# A helical minibinder against the loops of NosL

A methionine set between a proline and a glycine marked the site on the target, the nitrous oxide reductase accessory protein NosL from Myxococcota. Its loop offered both nonpolar surface and exposed backbone to a 93-residue minibinder.

Target sequence: MKAWNRRAMLGLSLGFLVVGVACKGKDEARASGATGQVRCAHCGMKIASDSPWKTEVVSAGKTAVYDTPRCALFDAVGTSSKVRVQEFYDRTWLDASEVRFVRGSDVLGPMGPDLVPVNATHVGKFTKDHGGTAVAYADLTKANLEDAK

Starting binder: VSEEEVDYEFNLIYNFYIKKLKKALKKTKSKKLRKRIKRAIKRLKKQKKQMKEIPRYYARNEDYTLEDIIMRMFRMIESIISQYVSVEYVLNQ

Computed backbone of the complex, before any changes:
């Protein structure tokens, strides 16, 4: 198949989140993927092992792996979960409370615009170079994570 | 998956959304909404080169199918558009 079909890939996408599954009631069963593959716990996208966007949410001793900070934060905001991110400049794994999340910058993640984790000492340089607005983890809401309408 | 294949698919998807945005702009009367559509077009054009580099990265990781990479292209472009205007609105014009 040379051409893509937007409607077929989205199915009847009214009310669907297109997370690589046509039927939302089956998402958990299909999230296991092929043997040896790691897929995002939120969107089901296959995660590159060396991705600097890979993000973790830890709850009750279990770790869920995510393709992007936006996916991880969408699931974790409003919960007691711990979020582990990679800092933009040096790829150091940090707790979400140790960084600022820059929204609305020109930096593109694996699925487009994202909340970019930046060490607080580098936020001035980041926003000068890339734009955006820094938000502390404690101040994030699900509204902050949604796209403009 | 070759870089040439990725570039071909990206340009096809990119041009599809640019065309849909231009059509929506022609059919939209609201001054505020027209401004948002124009901003979406401008942003896509500004970041086209950067957007193309992302699927090329995944093409170099041999565990990805062309379909996996195409899905990322759709999600990336639509995510950019949705900062300005509803993707559903744009596609329904």
């Amino acid at each position: 198949m040379k051409a893509w079909n937007r409607r077929a890939m989205l199915g009847l996408s009214l009310g669907f989140l297109v997370v690589g599954v046509a039927c939302k009631g089956k998402d958990e069963a299909r999230a296991s993927g092929a043997t040896g593959q790691v897929r995002c716990a939120h969107c089901g996208m296959k995660i590159a092992s060396d991705s600097p966007w890979k993000t973790e949410v830890v709850s009750a001793g279990k770790t869920a792996v995510y393709d992007t900070p936006r996916c991880a934060l969408f699931d974790a905001v409003g919960t007691s979960s711990k979020v582990r991110v990679q800092e933009f400049y040096d790829r150091t794994w940090l707790d979400a409370s140790e960084v600022r999340f820059v929204r609305g910058s020109d930096v593109l993640g694996p699925m487009g615009p994202d909340l970019v984790p930046v060490n607080a000492t580098h936020v001035g340089k980041f926003t000068k170079d890339h734009g955006g607005t820094a938000v502390a983890y404690a101040d994030l809401t699900k509204a902050n994570l949604e796209d403009a309408k | 998956v070759s870089e040439e294949e990725v570039d071909y698919e990206f340009n096809l998807i990119y041009n599809f959304y640019i065309k849909k945005l231009k059509k929506a702009l022609k059919k939209t009367k609201s001054k505020k909404l027209r401004k948002r559509i124009k901003r979406a077009i401008k942003r896509l054009k500004k970041q086209k080169k950067q957007m193309k580099e992302i699927p090329r990265y995944y093409a170099r990781n041999e565990d990805y199918t062309l379909e996996d990479i195409i899905m990322r292209m759709f999600r990336m472009i639509e995510s950019i558009i949705s900062q300005y205007v509803s993707v559903e609105y744009v596609l329904n014009q």

All structures and binding effects were computed, not measured. Each mutant was a single edit to the template, meaning the best binder up to that point.

## The rim and the supporting scaffold

S82N, in binder helix 3, was predicted to be advantageous and became the template. Serine had packed against target D147 and shared a backbone hydrogen bond with target A148. Asparagine kept that bond, which needs no particular side chain, but lost the packing as the binder shifted. These contacts did not explain the gain.

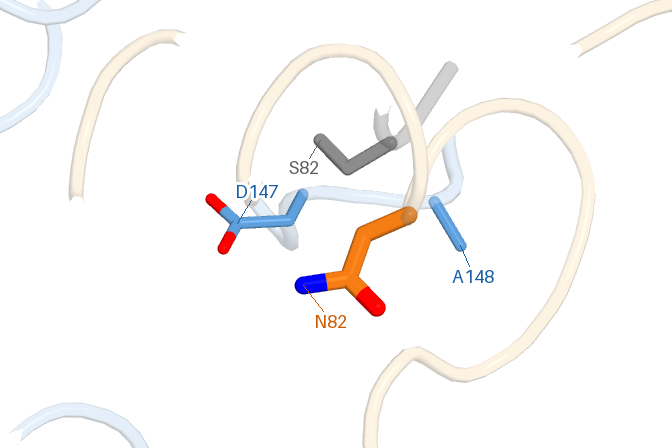
S82N beside target D147 and A148, with the old side chain in gray, the new one in orange and target residues in blue. These views use one predicted model apiece and draw its polar contacts as dashes; the description keeps to bonds found in a majority of the models.

With Y17M, in helix 1, predicted affinity fell sharply, and the edit was dropped. Tyrosine had made no consistent target contact, yet the mutant could not be placed reliably on NosL. The ring may have supported the binder's own fold in a way that flexible methionine could not.

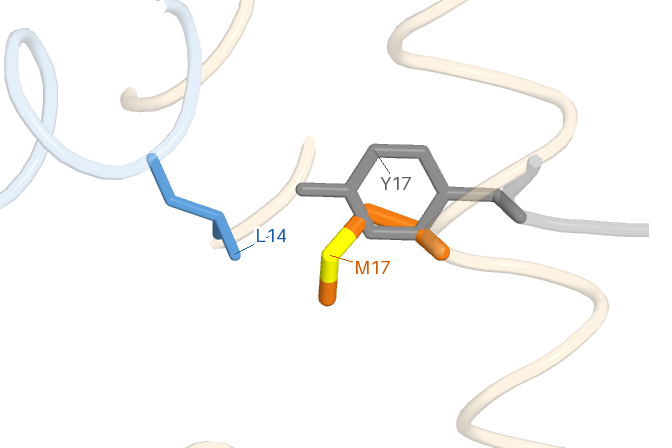
Y17M, shown with target L14.

T28A, in a binder loop, raised predicted affinity and was carried forward with S82N. Neither threonine nor alanine engaged the target steadily, but the binder repositioned, bringing its Y57 against target A48 and its F74 against target W4. The benefit was presumably indirect.

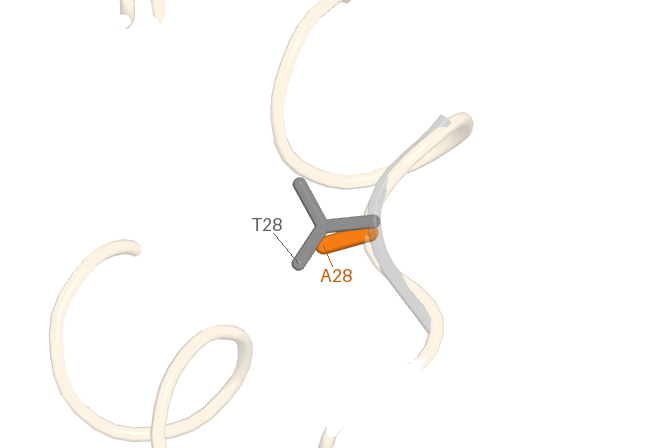
T28A with the old binder overlaid on the new pose, and no target residue near enough to draw.

S86D, in a loop beyond helix 3, was predicted to be tolerated but was not adopted. Serine had no lasting contact, and aspartate only grazed target K149 despite their opposite charges. Binder F74 and N82 gained packing on target A8 and D147, respectively, while binder I80 left target L108.

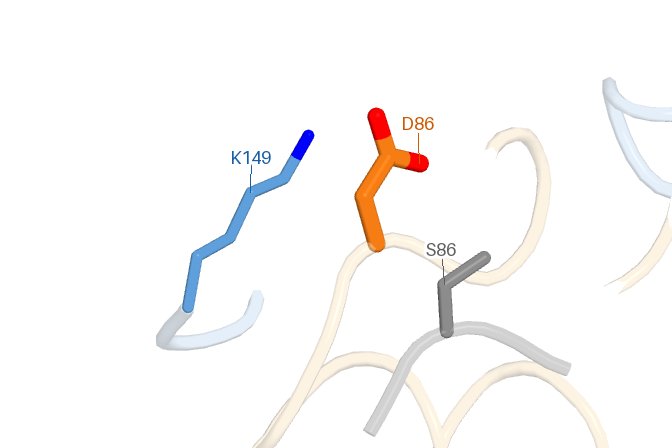
S86D, shown with target K149.

## Helix 3 and the methionine-bearing loops

M76F was predicted to be severely damaging, so methionine stayed. It had rested on target M111 and G112, and phenylalanine kept both while also reaching target L108. The binder moved, gaining some contacts but losing the packing of its Y64 on target A48 and its M71 on target M45. A rigid ring may have fitted this loop less readily than a chain able to bend around it.

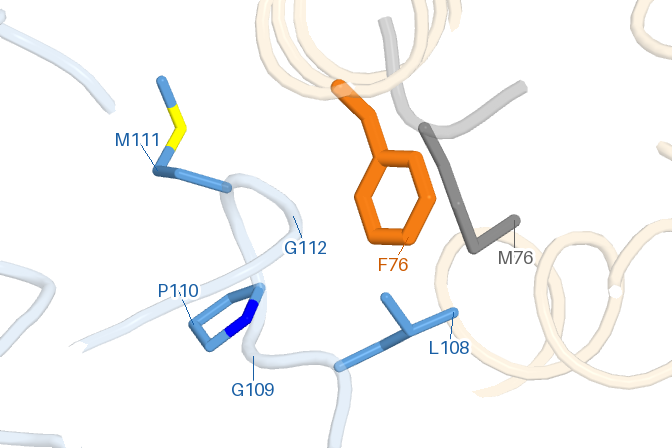
M76F beside the target loop from L108 to G112.

Predicted affinity fell with R72M, which was discarded. Arginine had packed on target M45, hydrogen-bonded to the backbone of target K46 and formed a salt bridge with target D67. Methionine, uncharged and unable to donate a side-chain hydrogen bond, lay against target P110 instead. Binder Y57 also lost its hold on target A48 and D50, and new polar contacts elsewhere apparently did not compensate.

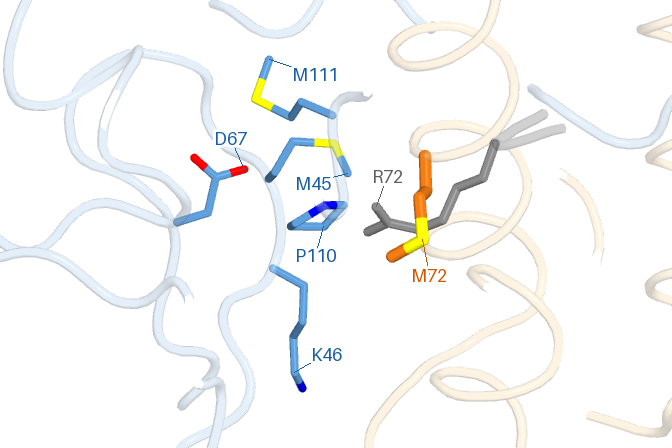
R72M among target M45, K46, D67, P110 and M111.

S79L brought a large fall in predicted affinity and was rejected. Serine had only brushed target M111 and P113, and with leucine no dependable binding arrangement emerged. There may have been too little room beside that loop for a larger, branched side chain.

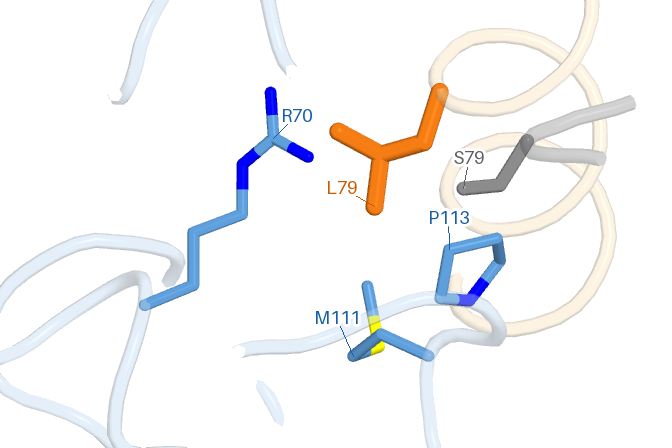
S79L, shown with target R70, M111 and P113.

N82H left predicted affinity about level, and asparagine was retained. In this template it made just glancing contact with target A148 and K149, while histidine found no steady partner. There seemed to be little direct interaction to lose here.

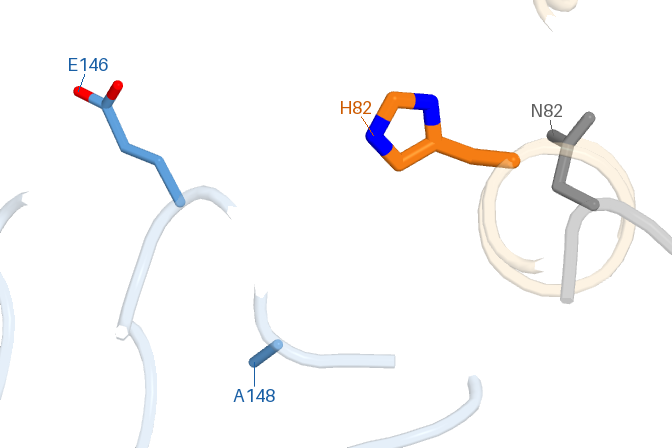
N82H, shown with target E146 and A148.

E67R was predicted to be strongly damaging and went no further. Neither side chain held a target contact, although the binder shifted and its S79 gained a hydrogen bond to target R70. Reversing the charge might have disturbed helix 3 or longer-range electrostatics, but the contacts left the result unexplained.

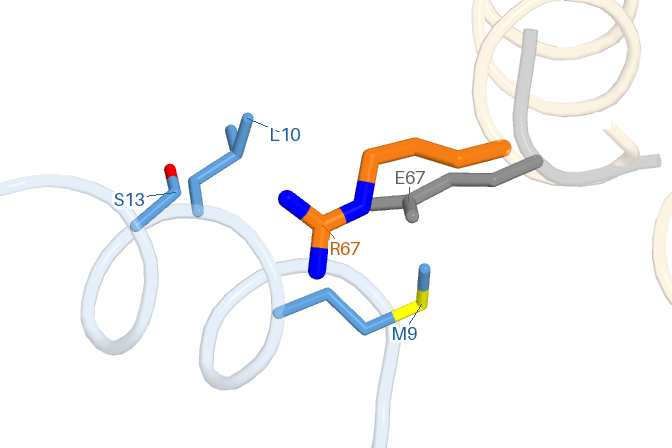
E67R, shown with target M9, L10 and S13.

For R72K, predicted affinity fell steeply, and the template kept arginine. Lysine preserved the packing on target M45 and the salt bridge to target D67, but lost the hydrogen bond to the target K46 backbone. Both replacements at this position lacked that bond, suggesting that arginine's broad guanidinium group mattered because it could serve a carboxylate and a backbone carbonyl together. Why lysine fared worse than methionine was unclear.

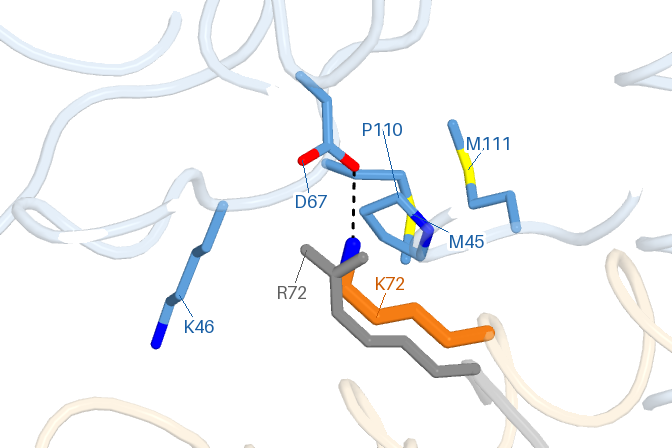
R72K among target M45, K46, D67, P110 and M111.

## Helix 2 and the adjoining loop

P55M, in helix 2, was predicted to be advantageous and joined S82N and T28A in the template. Neither residue had a stable target contact. Proline lacks the backbone NH that a helix uses for hydrogen bonding, so replacing it may have let the helix settle differently. Binder R72 and M76 now packed on target P110, and R72 also bonded to that proline's backbone. In exchange, binder I54, F74 and R75 lost their packing on target P110, W4 and M111, respectively.

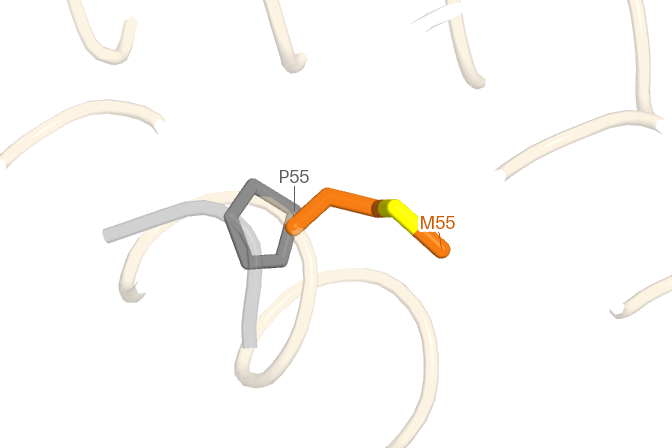
P55M, with no target residue close enough to be drawn.

Predicted affinity was essentially unchanged by N61L, which was not kept. Both loop residues merely skimmed target A48, so the added nonpolar surface apparently found little use. Binder Y57 lost its packing on that same alanine without evident cost.

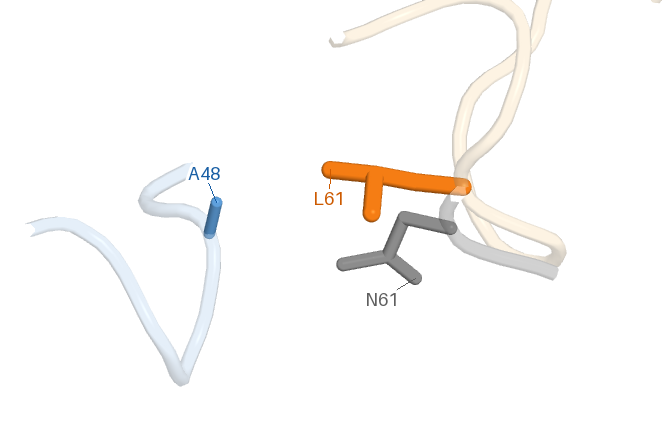
N61L beside target A48.

Y64L, in the same loop, lowered predicted affinity and was set aside. Tyrosine had packed against target K46 and A48 and hydrogen-bonded to their backbone, whereas leucine retained only the K46 packing. Among other rearrangements, binder R72 and M76 no longer packed on target P110. The exposed target backbone probably suited a residue that combined a flat ring with a hydroxyl.

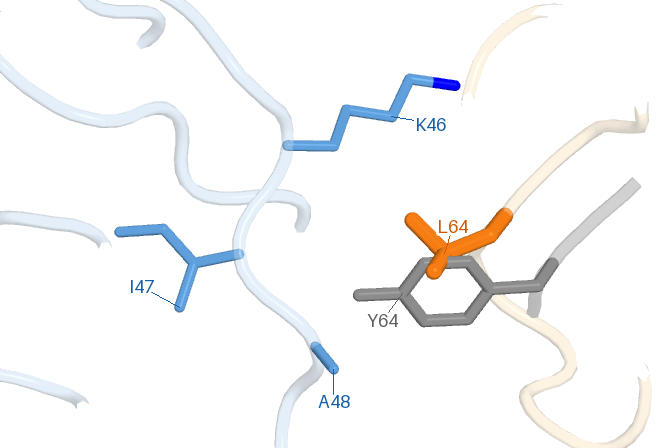
Y64L beside target K46, I47 and A48.

## The face toward the target's N-terminal segment

L12A, in helix 1, was predicted to be tolerated, and the template stood. The leucine had touched target W4 in the starting design but by now had no persistent partner, and alanine had none either. Shortening it seemed to remove nothing the interface depended on.

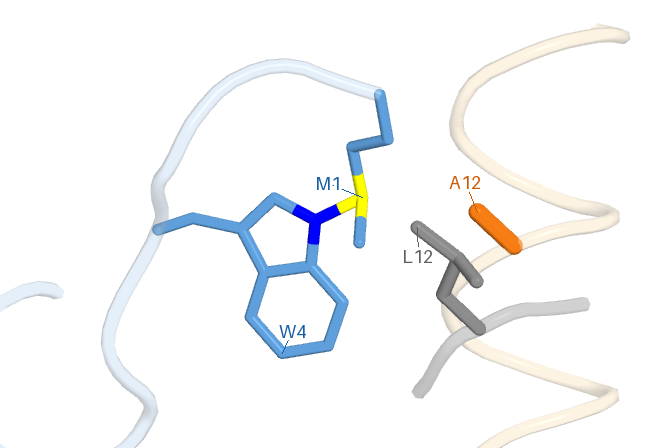
L12A, shown with target M1 and W4.

E78V, in helix 3, made no appreciable difference to predicted affinity and was not taken forward. Glutamate had already lost its initial salt bridge to target R6. Valine packed on target V21, while binder F16 and F74 reached target L14 and L17, respectively. The extra nonpolar contact brought no computed advantage.

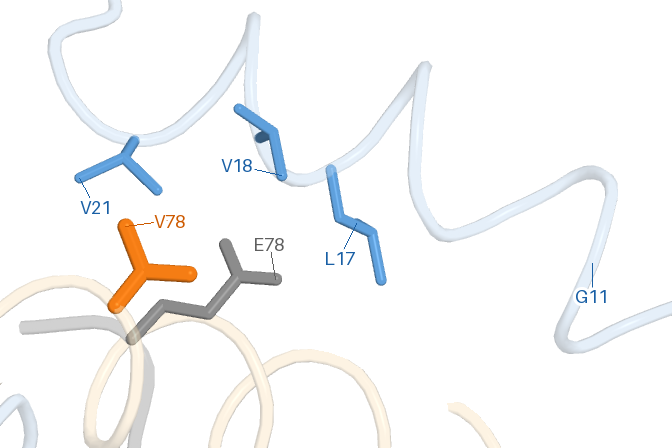
E78V among target G11, L17, V18 and V21.

## The whole interface

The best design carried S82N, T28A and P55M, and its predicted affinity was far above that of the start, with a confidently modelled interface.

Final binder: VSEEEVDYEFNLIYNFYIKKLKKALKKAKSKKLRKRIKRAIKRLKKQKKQMKEIMRYYARNEDYTLEDIIMRMFRMIESIINQYVSVEYVLNQ

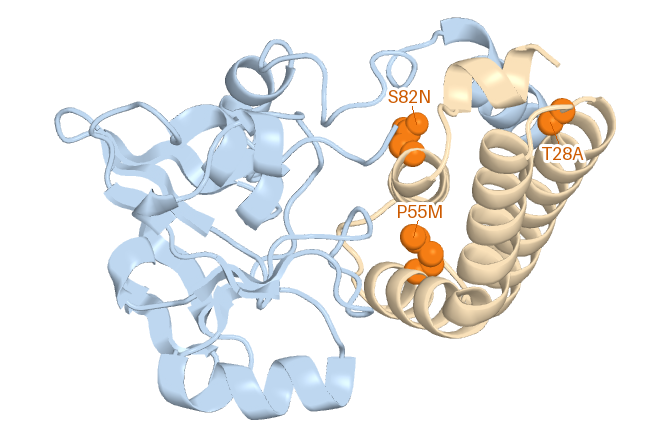
The final complex, with the target in pale blue, the binder in pale orange and side chains that differ from the start as orange spheres.

The predictions favored a binder that gripped both of the site's methionine-bearing loops. Around target M45 to A48, they favored side chains that could pack and hydrogen-bond to backbone at once: tyrosine at binder position 64 and arginine at 72, the latter also pairing with target D67. Binder Y57, D63, D68, M71 and R75 added contacts there, though none was edited.

Along target L108 to P113, the predictions preferred flexible methionine at binder position 76 and small serine at 79. Binder Q47, Q50, I54, I80 and Q83, also untested, packed against the same loop.

The changes to avoid, on these predictions, were added bulk at binder positions 76 and 79, loss of the backbone hydrogen bonds from 64 and 72, and the assumption that residues without target contacts, such as binder Y17 and E67, were free to change. Predicted gains came from the rim and scaffold, with asparagine at 82, alanine at 28 and methionine in place of the helical proline at 55, while the central side chains stayed as they were.